# Reading a minibinder interface on DNA polymerase IV

The starting design is a 71-residue minibinder that lays two helices against the UmuC domain of DNA polymerase IV from Shewanella sp.

Target sequence: IIHIDMDCYFAAVEMRDFPEYRGKPLAVGGSRVQRGVISTCNYEARKFGVRSAMATGYALKLCPDLILVPGRMQVYKEVSQQIRAIFSRYTELIEPLSLDEAYLDVSDCKLFKGSATLIAEAIRRDILAETGLTASAGVAPIKFLAKVASDLNKPNGQCVIPPDEVPEFVKSLSLRKIPGVG

Starting binder sequence: SLSGFSPRYRRRLALHRLVLERILRLYHAAGVRGLDRVARGYYRAMRTDFRDPAVRRELRRIVERVLRRYQ

Computed backbone of the complex, before any changes:
Amino acid sequence: IIHIDMDCYFAAVEMRDFPEYRGKPLAVGGSRVQRGVISTCNYEARKFGVRSAMATGYALKLCPDLILVPGRMQVYKEVSQQIRAIFSRYTELIEPLSLDEAYLDVSDCKLFKGSATLIAEAIRRDILAETGLTASAGVAPIKFLAKVASDLNKPNGQCVIPPDEVPEFVKSLSLRKIPGVG
Amino acid sequence: SLSGFSPRYRRRLALHRLVLERILRLYHAAGVRGLDRVARGYYRAMRTDFRDPAVRRELRRIVERVLRRYQ
Repeated sequence: IIHIDMDCYFAAVEMRDFPEYRGKPLAVGGSRVQRGVISTCNYEARKFGVRSAMATGYALKLCPDLILVPGRMQVYKEVSQQIRAIFSRYTELIEPLSLDEAYLDVSDCKLFKGSATLIAEAIRRDILAETGLTASAGVAPIKFLAKVASDLNKPNGQCVIPPDEVPEFVKSLSLRKIPGVG
Repeated sequence: SLSGFSPRYRRRLALHRLVLERILRLYHAAGVRGLDRVARGYYRAMRTDFRDPAVRRELRRIVERVLRRYQ
């Protein structure tokens, strides 16, 4: 199982399309006046402590120079469709979780002698080449572990949990690493 | 019994049991209430590892057995 997760998805699309945002703290989200929240922010903004789901007003307090944009959902949907088309070159077993992440079961894929590690690397290369955006991946025997692994080497990285390493990896799990726990 | 399933499915089922045991232990130790909701959420999210309804039913049984340790 491979879990693919786009890096800072909405913010990355904005930095791709508007180079003036690159290198500056940027967030996609609702305005302070409308009591909005941050949907996604880039790594420059994260250095100030800005995070997804944070109230926009608090984010601006942490990072006064934060560039805030409302987002372009139709563009994000179109890029997501491009990414899913890339996935279909490698497997029919695609489970999209959102616009920016999916599980791929590549157990029957014969490319790269069936190496899930090399398949994940190839998918991430294709995404970068065709969209200009980076992605991270987790490779593991089951979906839960693949999703946990995909966060370990973010951004633009991957992590592989081979079957023989799973017992020690599971012993090392903490509440912070479990998806859906704050 | 797991003997009627393919080796890949048997391995995945065993790993799901191991992971859920760890998850529920962590949540229980942290005082989290509603472990039944956590376990059902896990089943709903993870059953798609399997297309075969019989394998999905076995995953559900595993989830229920692990949850019973905390009831």

Early in binder helix 1, R8 and R12 form salt bridges with target D108 and D105, respectively. Binder L15, V19, I23 and L26 follow a largely nonpolar track that includes target I142, F144, L145 and L175, while binder R22 hydrogen-bonds to the target backbone. From helix 2, Y42, M46, T48 and D49 gather around target E95, K143 and F144.

All structures and outcomes here are computed: a model's assessment of the interface settles each comparison, and nothing is measured in the laboratory. Every mutation is in the binder, and each mutant is built from and compared with the baseline, the best design so far.

## The two helices around target F144

What happens when helix 1 takes I23→F and L26→Q?

Prediction: The mutant comes out behind, and the model cannot place it reliably. In the baseline, I23 rests against target F144 and I178, and L26 against target L173, S174 and L175. A bulky ring may crowd the first site, or a polar amide may suit the second poorly.

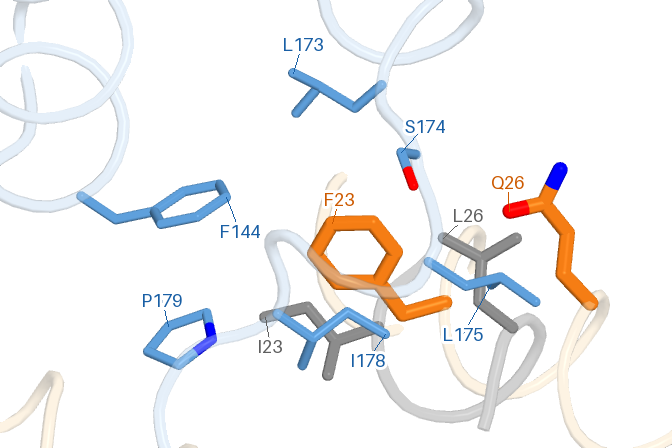
I23→F and L26→Q near target F144, L173, L175 and I178, with old side chains gray, new ones orange and target residues blue. Each close-up shows one of several predicted models, with close polar atoms joined by dashes; a bond that most other predictions lack is treated as absent in the text.

How does the design fare with R11→Q in helix 1 and M46→Y in helix 2?

Prediction: It comes out far ahead and becomes the baseline. Q11 meets target P163, where R11 has no stable partner. Y46 keeps methionine's neighbours, target K143 and F144, and its broad ring plausibly fits them more fully. Nearby, binder T48 and D49 gain backbone-mediated hydrogen bonds with target K143, while binder A45 loses its own.

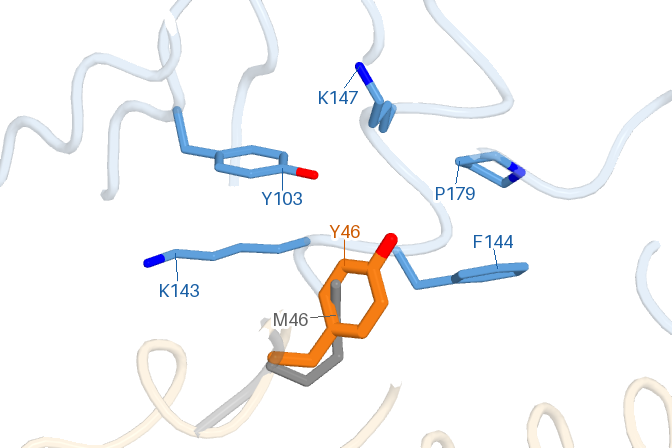
M46→Y beside target Y103, K143, F144 and P179.

What follows from R22→H in helix 1 with Y46→L in helix 2?

Prediction: This pair falls far behind. H22 retains hydrogen bonds to the backbone of target V170 and L173 but not K171. L46 stays against target F144 and leaves K143. Both helices lose contacts, so either mutation could be responsible, and a new salt bridge from binder D49 to target K143 does not compensate.

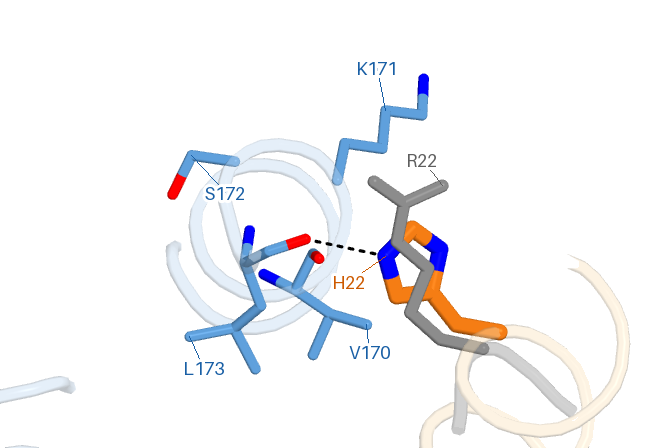
R22→H beside target V170, K171 and L173.

Where do I23→V and Y27→A, both in helix 1, leave the design?

Prediction: The mutant comes out ahead, and both mutations carry forward. V23 reaches target F144 and I178 just as isoleucine does. Y27 lies against target L175, I178 and V181, whereas A27 only grazes L175. Losing contacts does not explain a gain, though the tyrosine may be an awkward fit.

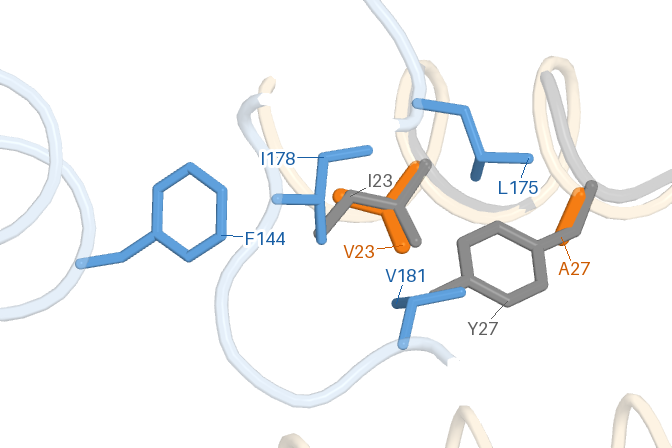
I23→V and Y27→A near target F144, L175, I178 and V181.

What is the effect of V32→T in the connecting loop and D49→K in helix 2?

Prediction: The design drops far behind, with no dependable placement on the target. V32 only brushes target L175, but D49 touches target I142 and K143 and hydrogen-bonds to the K143 backbone. Reversing a charge beside that lysine seems the likelier cause.

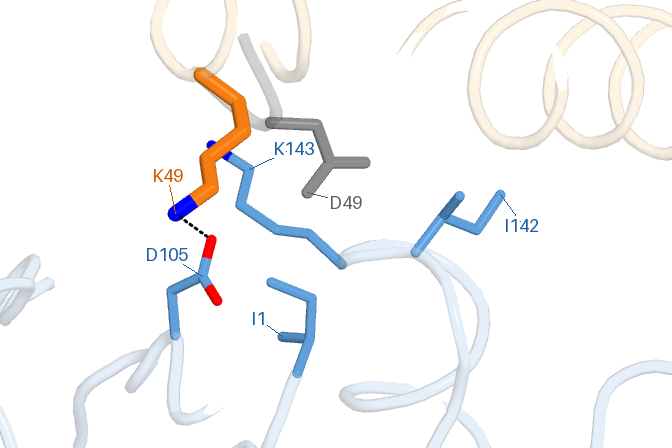
D49→K near target I1, D105, I142 and K143.

## The polar contacts and the rim

How do Y9→D in helix 1 and A45→R in helix 2 compare with the baseline?

Prediction: Together they come out ahead and form the new baseline. Position 9 has no lasting target contact as either residue. A45 skims target E95, and R45 extends that light touch to target P179 and G180. These marginal contacts leave the gain unexplained.

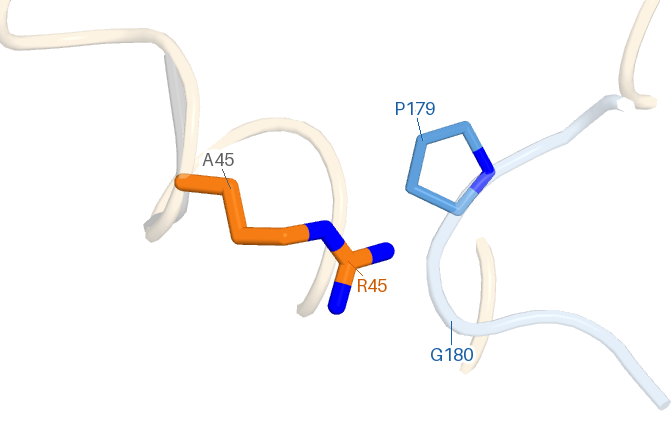
A45→R near target P179 and G180.

What do R12→K in helix 1 and Y42→A in helix 2 do?

Prediction: They put the mutant behind. K12 keeps only target I142, losing arginine's contact with target I1, its salt bridge to D105 and its hydrogen bonds to S107 and the P141 backbone. Lysine preserves the charge but lacks arginine's branched array of donors. Binder A42 also gives up target F144, and binder R8 leaves target S107 and D108, so the cost may be shared.

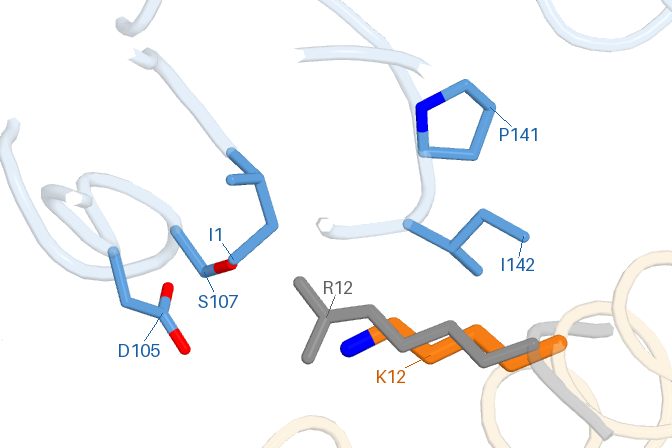
R12→K among target I1, D105, S107, P141 and I142.

What comes of L18→S in helix 1 and R51→A in the loop after helix 2?

Prediction: The mutant is about level, and the baseline stays. L18 leans on target P167 and V170, while S18 scarcely reaches V170. A51 loses arginine's contact with target L93, and binder Q11 parts from target P163. These contacts appear to contribute little.

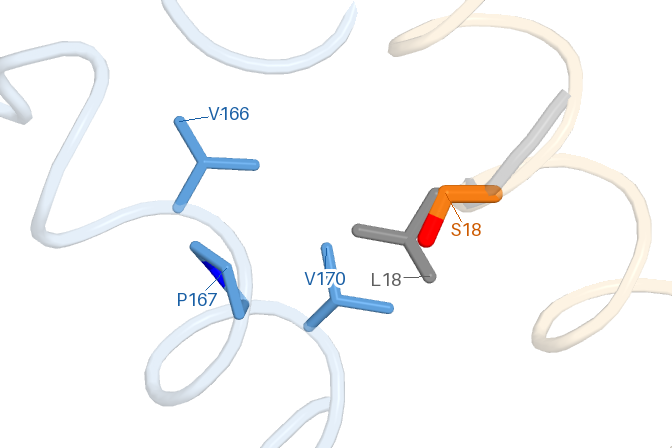
L18→S near target V166, P167 and V170.

## Helix 2 beside target K143

How does helix 2 respond to Y46→L with T48→S?

Prediction: The result is far behind the baseline. S48 preserves threonine's hydrogen bonds to target E95 and K143 but, lacking the methyl group, no longer nestles against E95. L46 still touches target K143 and F144, although a branched side chain may cover them less well than a flat ring.

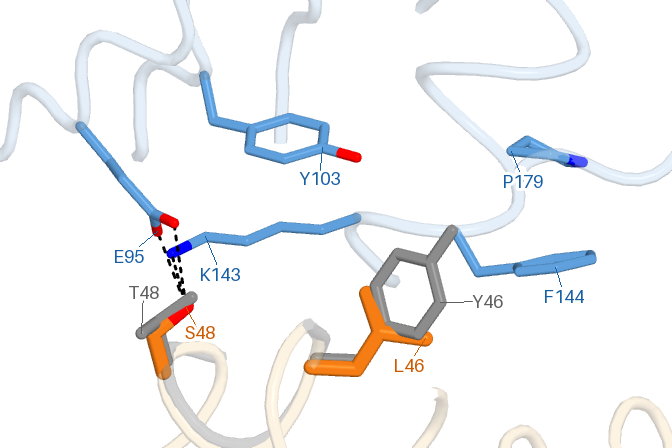
T48→S and Y46→L near target E95, Y103, K143 and F144.

What if Y46→L is paired with V23→I in helix 1?

Prediction: This mutant also lands far behind. I23 keeps target F144 and I178, and L46 keeps target K143 and F144, so their partners alone do not explain the drop. Farther away, binder R8 and R12 lose their salt bridges to target D108 and D105, suggesting a shift in how the binder sits.

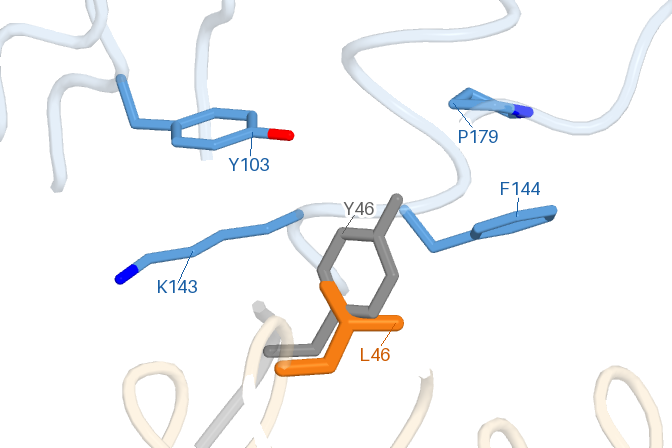
Y46→L beside target Y103, K143, F144 and P179.

How do V32→G in the loop and Y46→M in helix 2 turn out?

Prediction: They leave the design far behind. G32 loses only a faint contact with target L175. M46 still meets target K143 and F144, but binder T48 loses its snug contact with target E95 and its backbone hydrogen bond to target K143. Tyrosine may therefore help seat this stretch of helix.

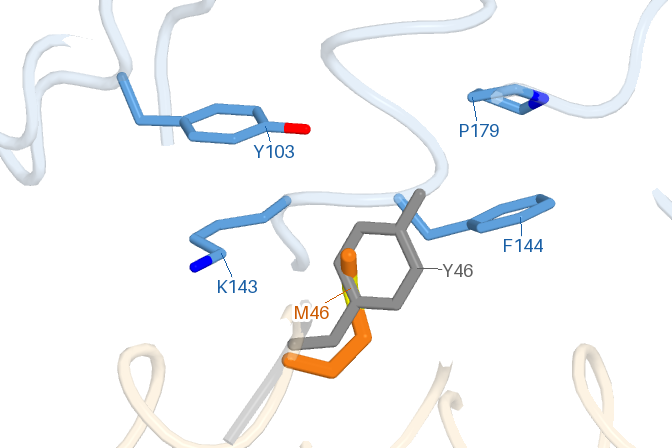
Y46→M beside target Y103, K143, F144 and P179.

## The nonpolar track and its neighbours

What happens with L18→I and V19→E in the middle of helix 1?

Prediction: The mutant comes out far behind, and its position on the target is uncertain. In the baseline, L18 touches target P167 and V170, and V19 sits against target F144 and L145. Since position 18 appears to tolerate even serine, burying glutamate's charge against nonpolar residues is the more probable problem.

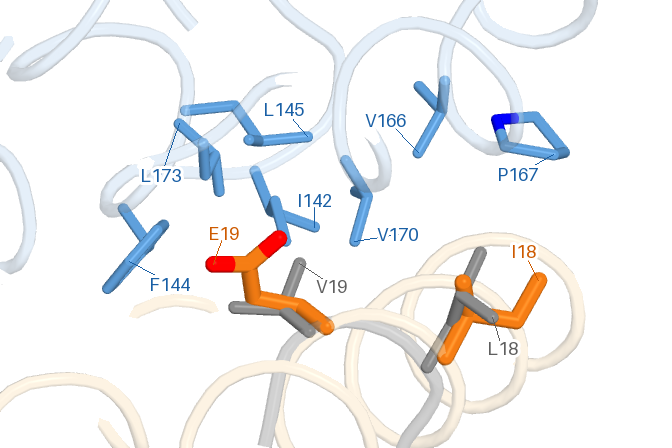
V19→E and L18→I near target F144, L145, P167 and V170.

Where does a mutant with R22→N and A27→K in helix 1 stand?

Prediction: It runs about even with the baseline and is not adopted. The shorter N22 touches target V170 but loses the hydrogen bonds to the backbone of V170, K171 and L173. K27 trades alanine's slight contact with target L175 for contact with V181 and a hydrogen bond to the G182 backbone. Gain may offset loss, or neither may matter much.

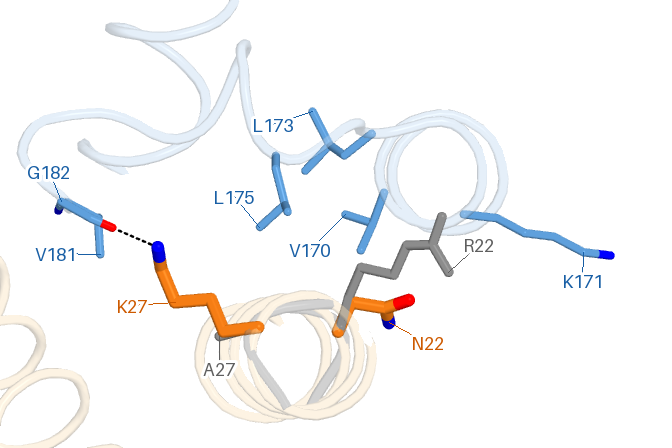
R22→N and A27→K near target V170, K171, L173, V181 and G182.

What results from L26→Q in helix 1 and D49→Y in helix 2?

Prediction: The pair trails far behind. Q26 hydrogen-bonds to the backbone of target L173 but gives up leucine's close fit along L173, S174 and L175. Y49 touches target I1 and K143, losing I142 and the hydrogen bond to the K143 backbone. Either the lost nonpolar cover or the lost carboxylate could account for this.

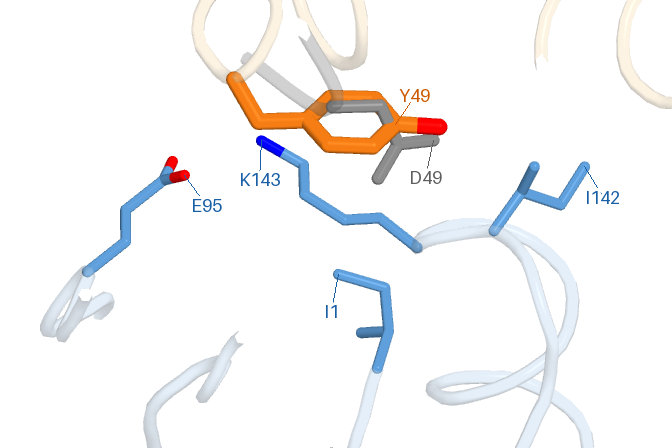
D49→Y near target I1, E95, I142 and K143.

How does the design take Y46→H and D49→N, both in helix 2?

Prediction: It falls far behind. H46 remains against target K143 and F144. N49 touches target K143 but loses the bond to its backbone and the contact with I142, and binder T48 loosens as well. A smaller ring may be no substitute for tyrosine, or a neutral amide none for aspartate.

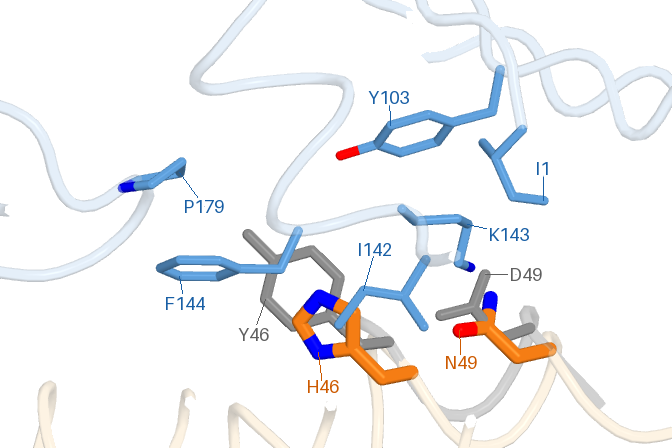
D49→N and Y46→H near target Y103, I142, K143 and F144.

What happens when Q11→R and V23→I restore two starting residues in helix 1?

Prediction: The two designs are roughly tied, so the baseline keeps Q11 and V23. R11 loses target P163, and I23 shares valine's partners, target F144 and I178. By inference, the earlier gains involving these positions owe more to M46→Y and Y27→A, and the drop with V23→I plus Y46→L lies mainly with the leucine.

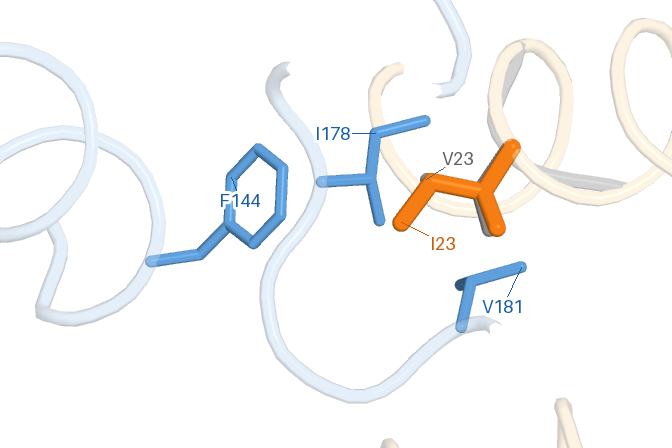
V23→I beside target F144, I178 and V181.

What is the outcome of L15→Y in helix 1 with Y46→L in helix 2?

Prediction: The mutant is far behind. Y15 keeps leucine's contacts with target P141, I142 and V166 and adds P163, hydrogen-bonding to its backbone, while binder R8 and Q11 lose their partners. L46 still meets target K143 and F144. Because Y46→L accompanies large drops elsewhere, the effect of Y15 itself is unclear.

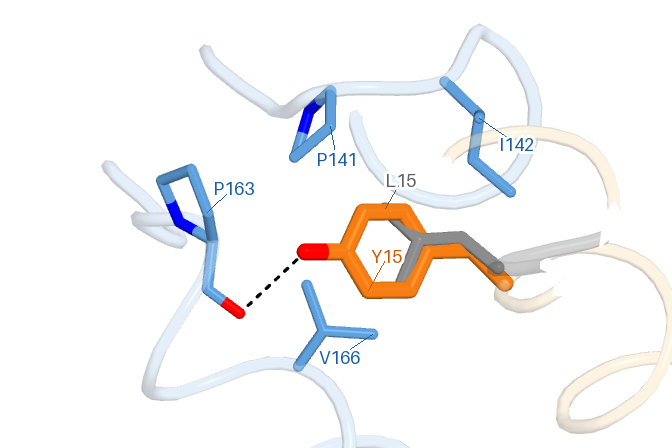
L15→Y among target P141, I142, P163 and V166.

How do Y46→L and D49→Q fare together in helix 2?

Prediction: They come out far behind, and the model finds no trustworthy arrangement for the complex. The mutant lacks both the ring that lies against target K143 and F144 and the aspartate beside target I142 and K143. Both losses may contribute.

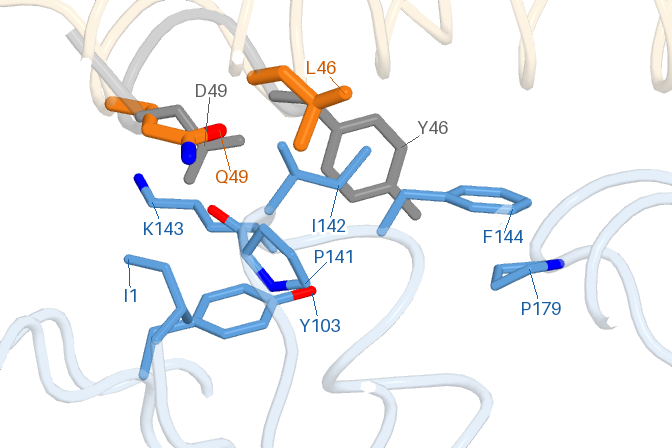
D49→Q and Y46→L near target Y103, I142, K143 and F144.

## The whole interface

The best design carries Y9→D, R11→Q, I23→V, Y27→A, A45→R and M46→Y. It comes out far ahead of the start in the prediction, with a confidently modelled interface.

Final binder sequence: SLSGFSPRDRQRLALHRLVLERVLRLAHAAGVRGLDRVARGYYRRYRTDFRDPAVRRELRRIVERVLRRYQ

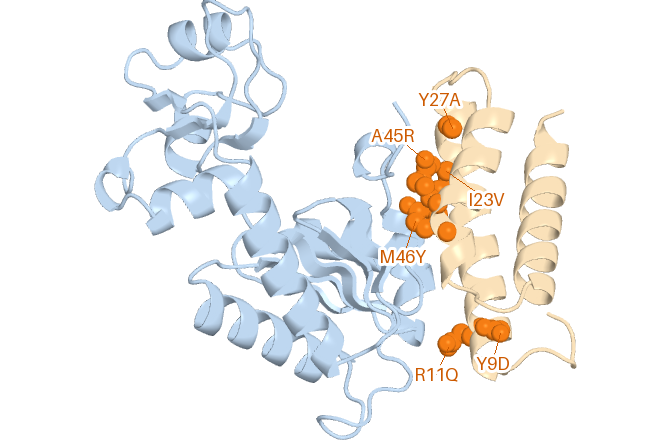
The final complex, with the target pale blue, the binder pale orange and side chains that differ from the start as orange spheres.

The predictions most consistently favor tyrosine at binder position 46, against target K143 and F144, and aspartate at 49, by the K143 backbone. Every mutant that replaces either falls far behind, though each carries a second mutation. Binder T48 completes this patch by hydrogen-bonding to target E95 and K143.

Along helix 1, they favor modest nonpolar side chains facing the track from target F144 to L175: valine at 19, valine or isoleucine at 23 and leucine at 26. They also favor retaining the pair of binder R12, by target D105, and binder Y42, by target F144. Binder positions 11, 18, 22 and 51 appear more forgiving, and alanine seems preferable to tyrosine at 27.

As far as paired mutations can show, the choices to avoid are a negative charge at 19, a bulky ring at 23, a polar amide at 26, and leucine, methionine or histidine at 46. At 49, the predictions favor keeping the negative charge over any neutral or positive replacement tried.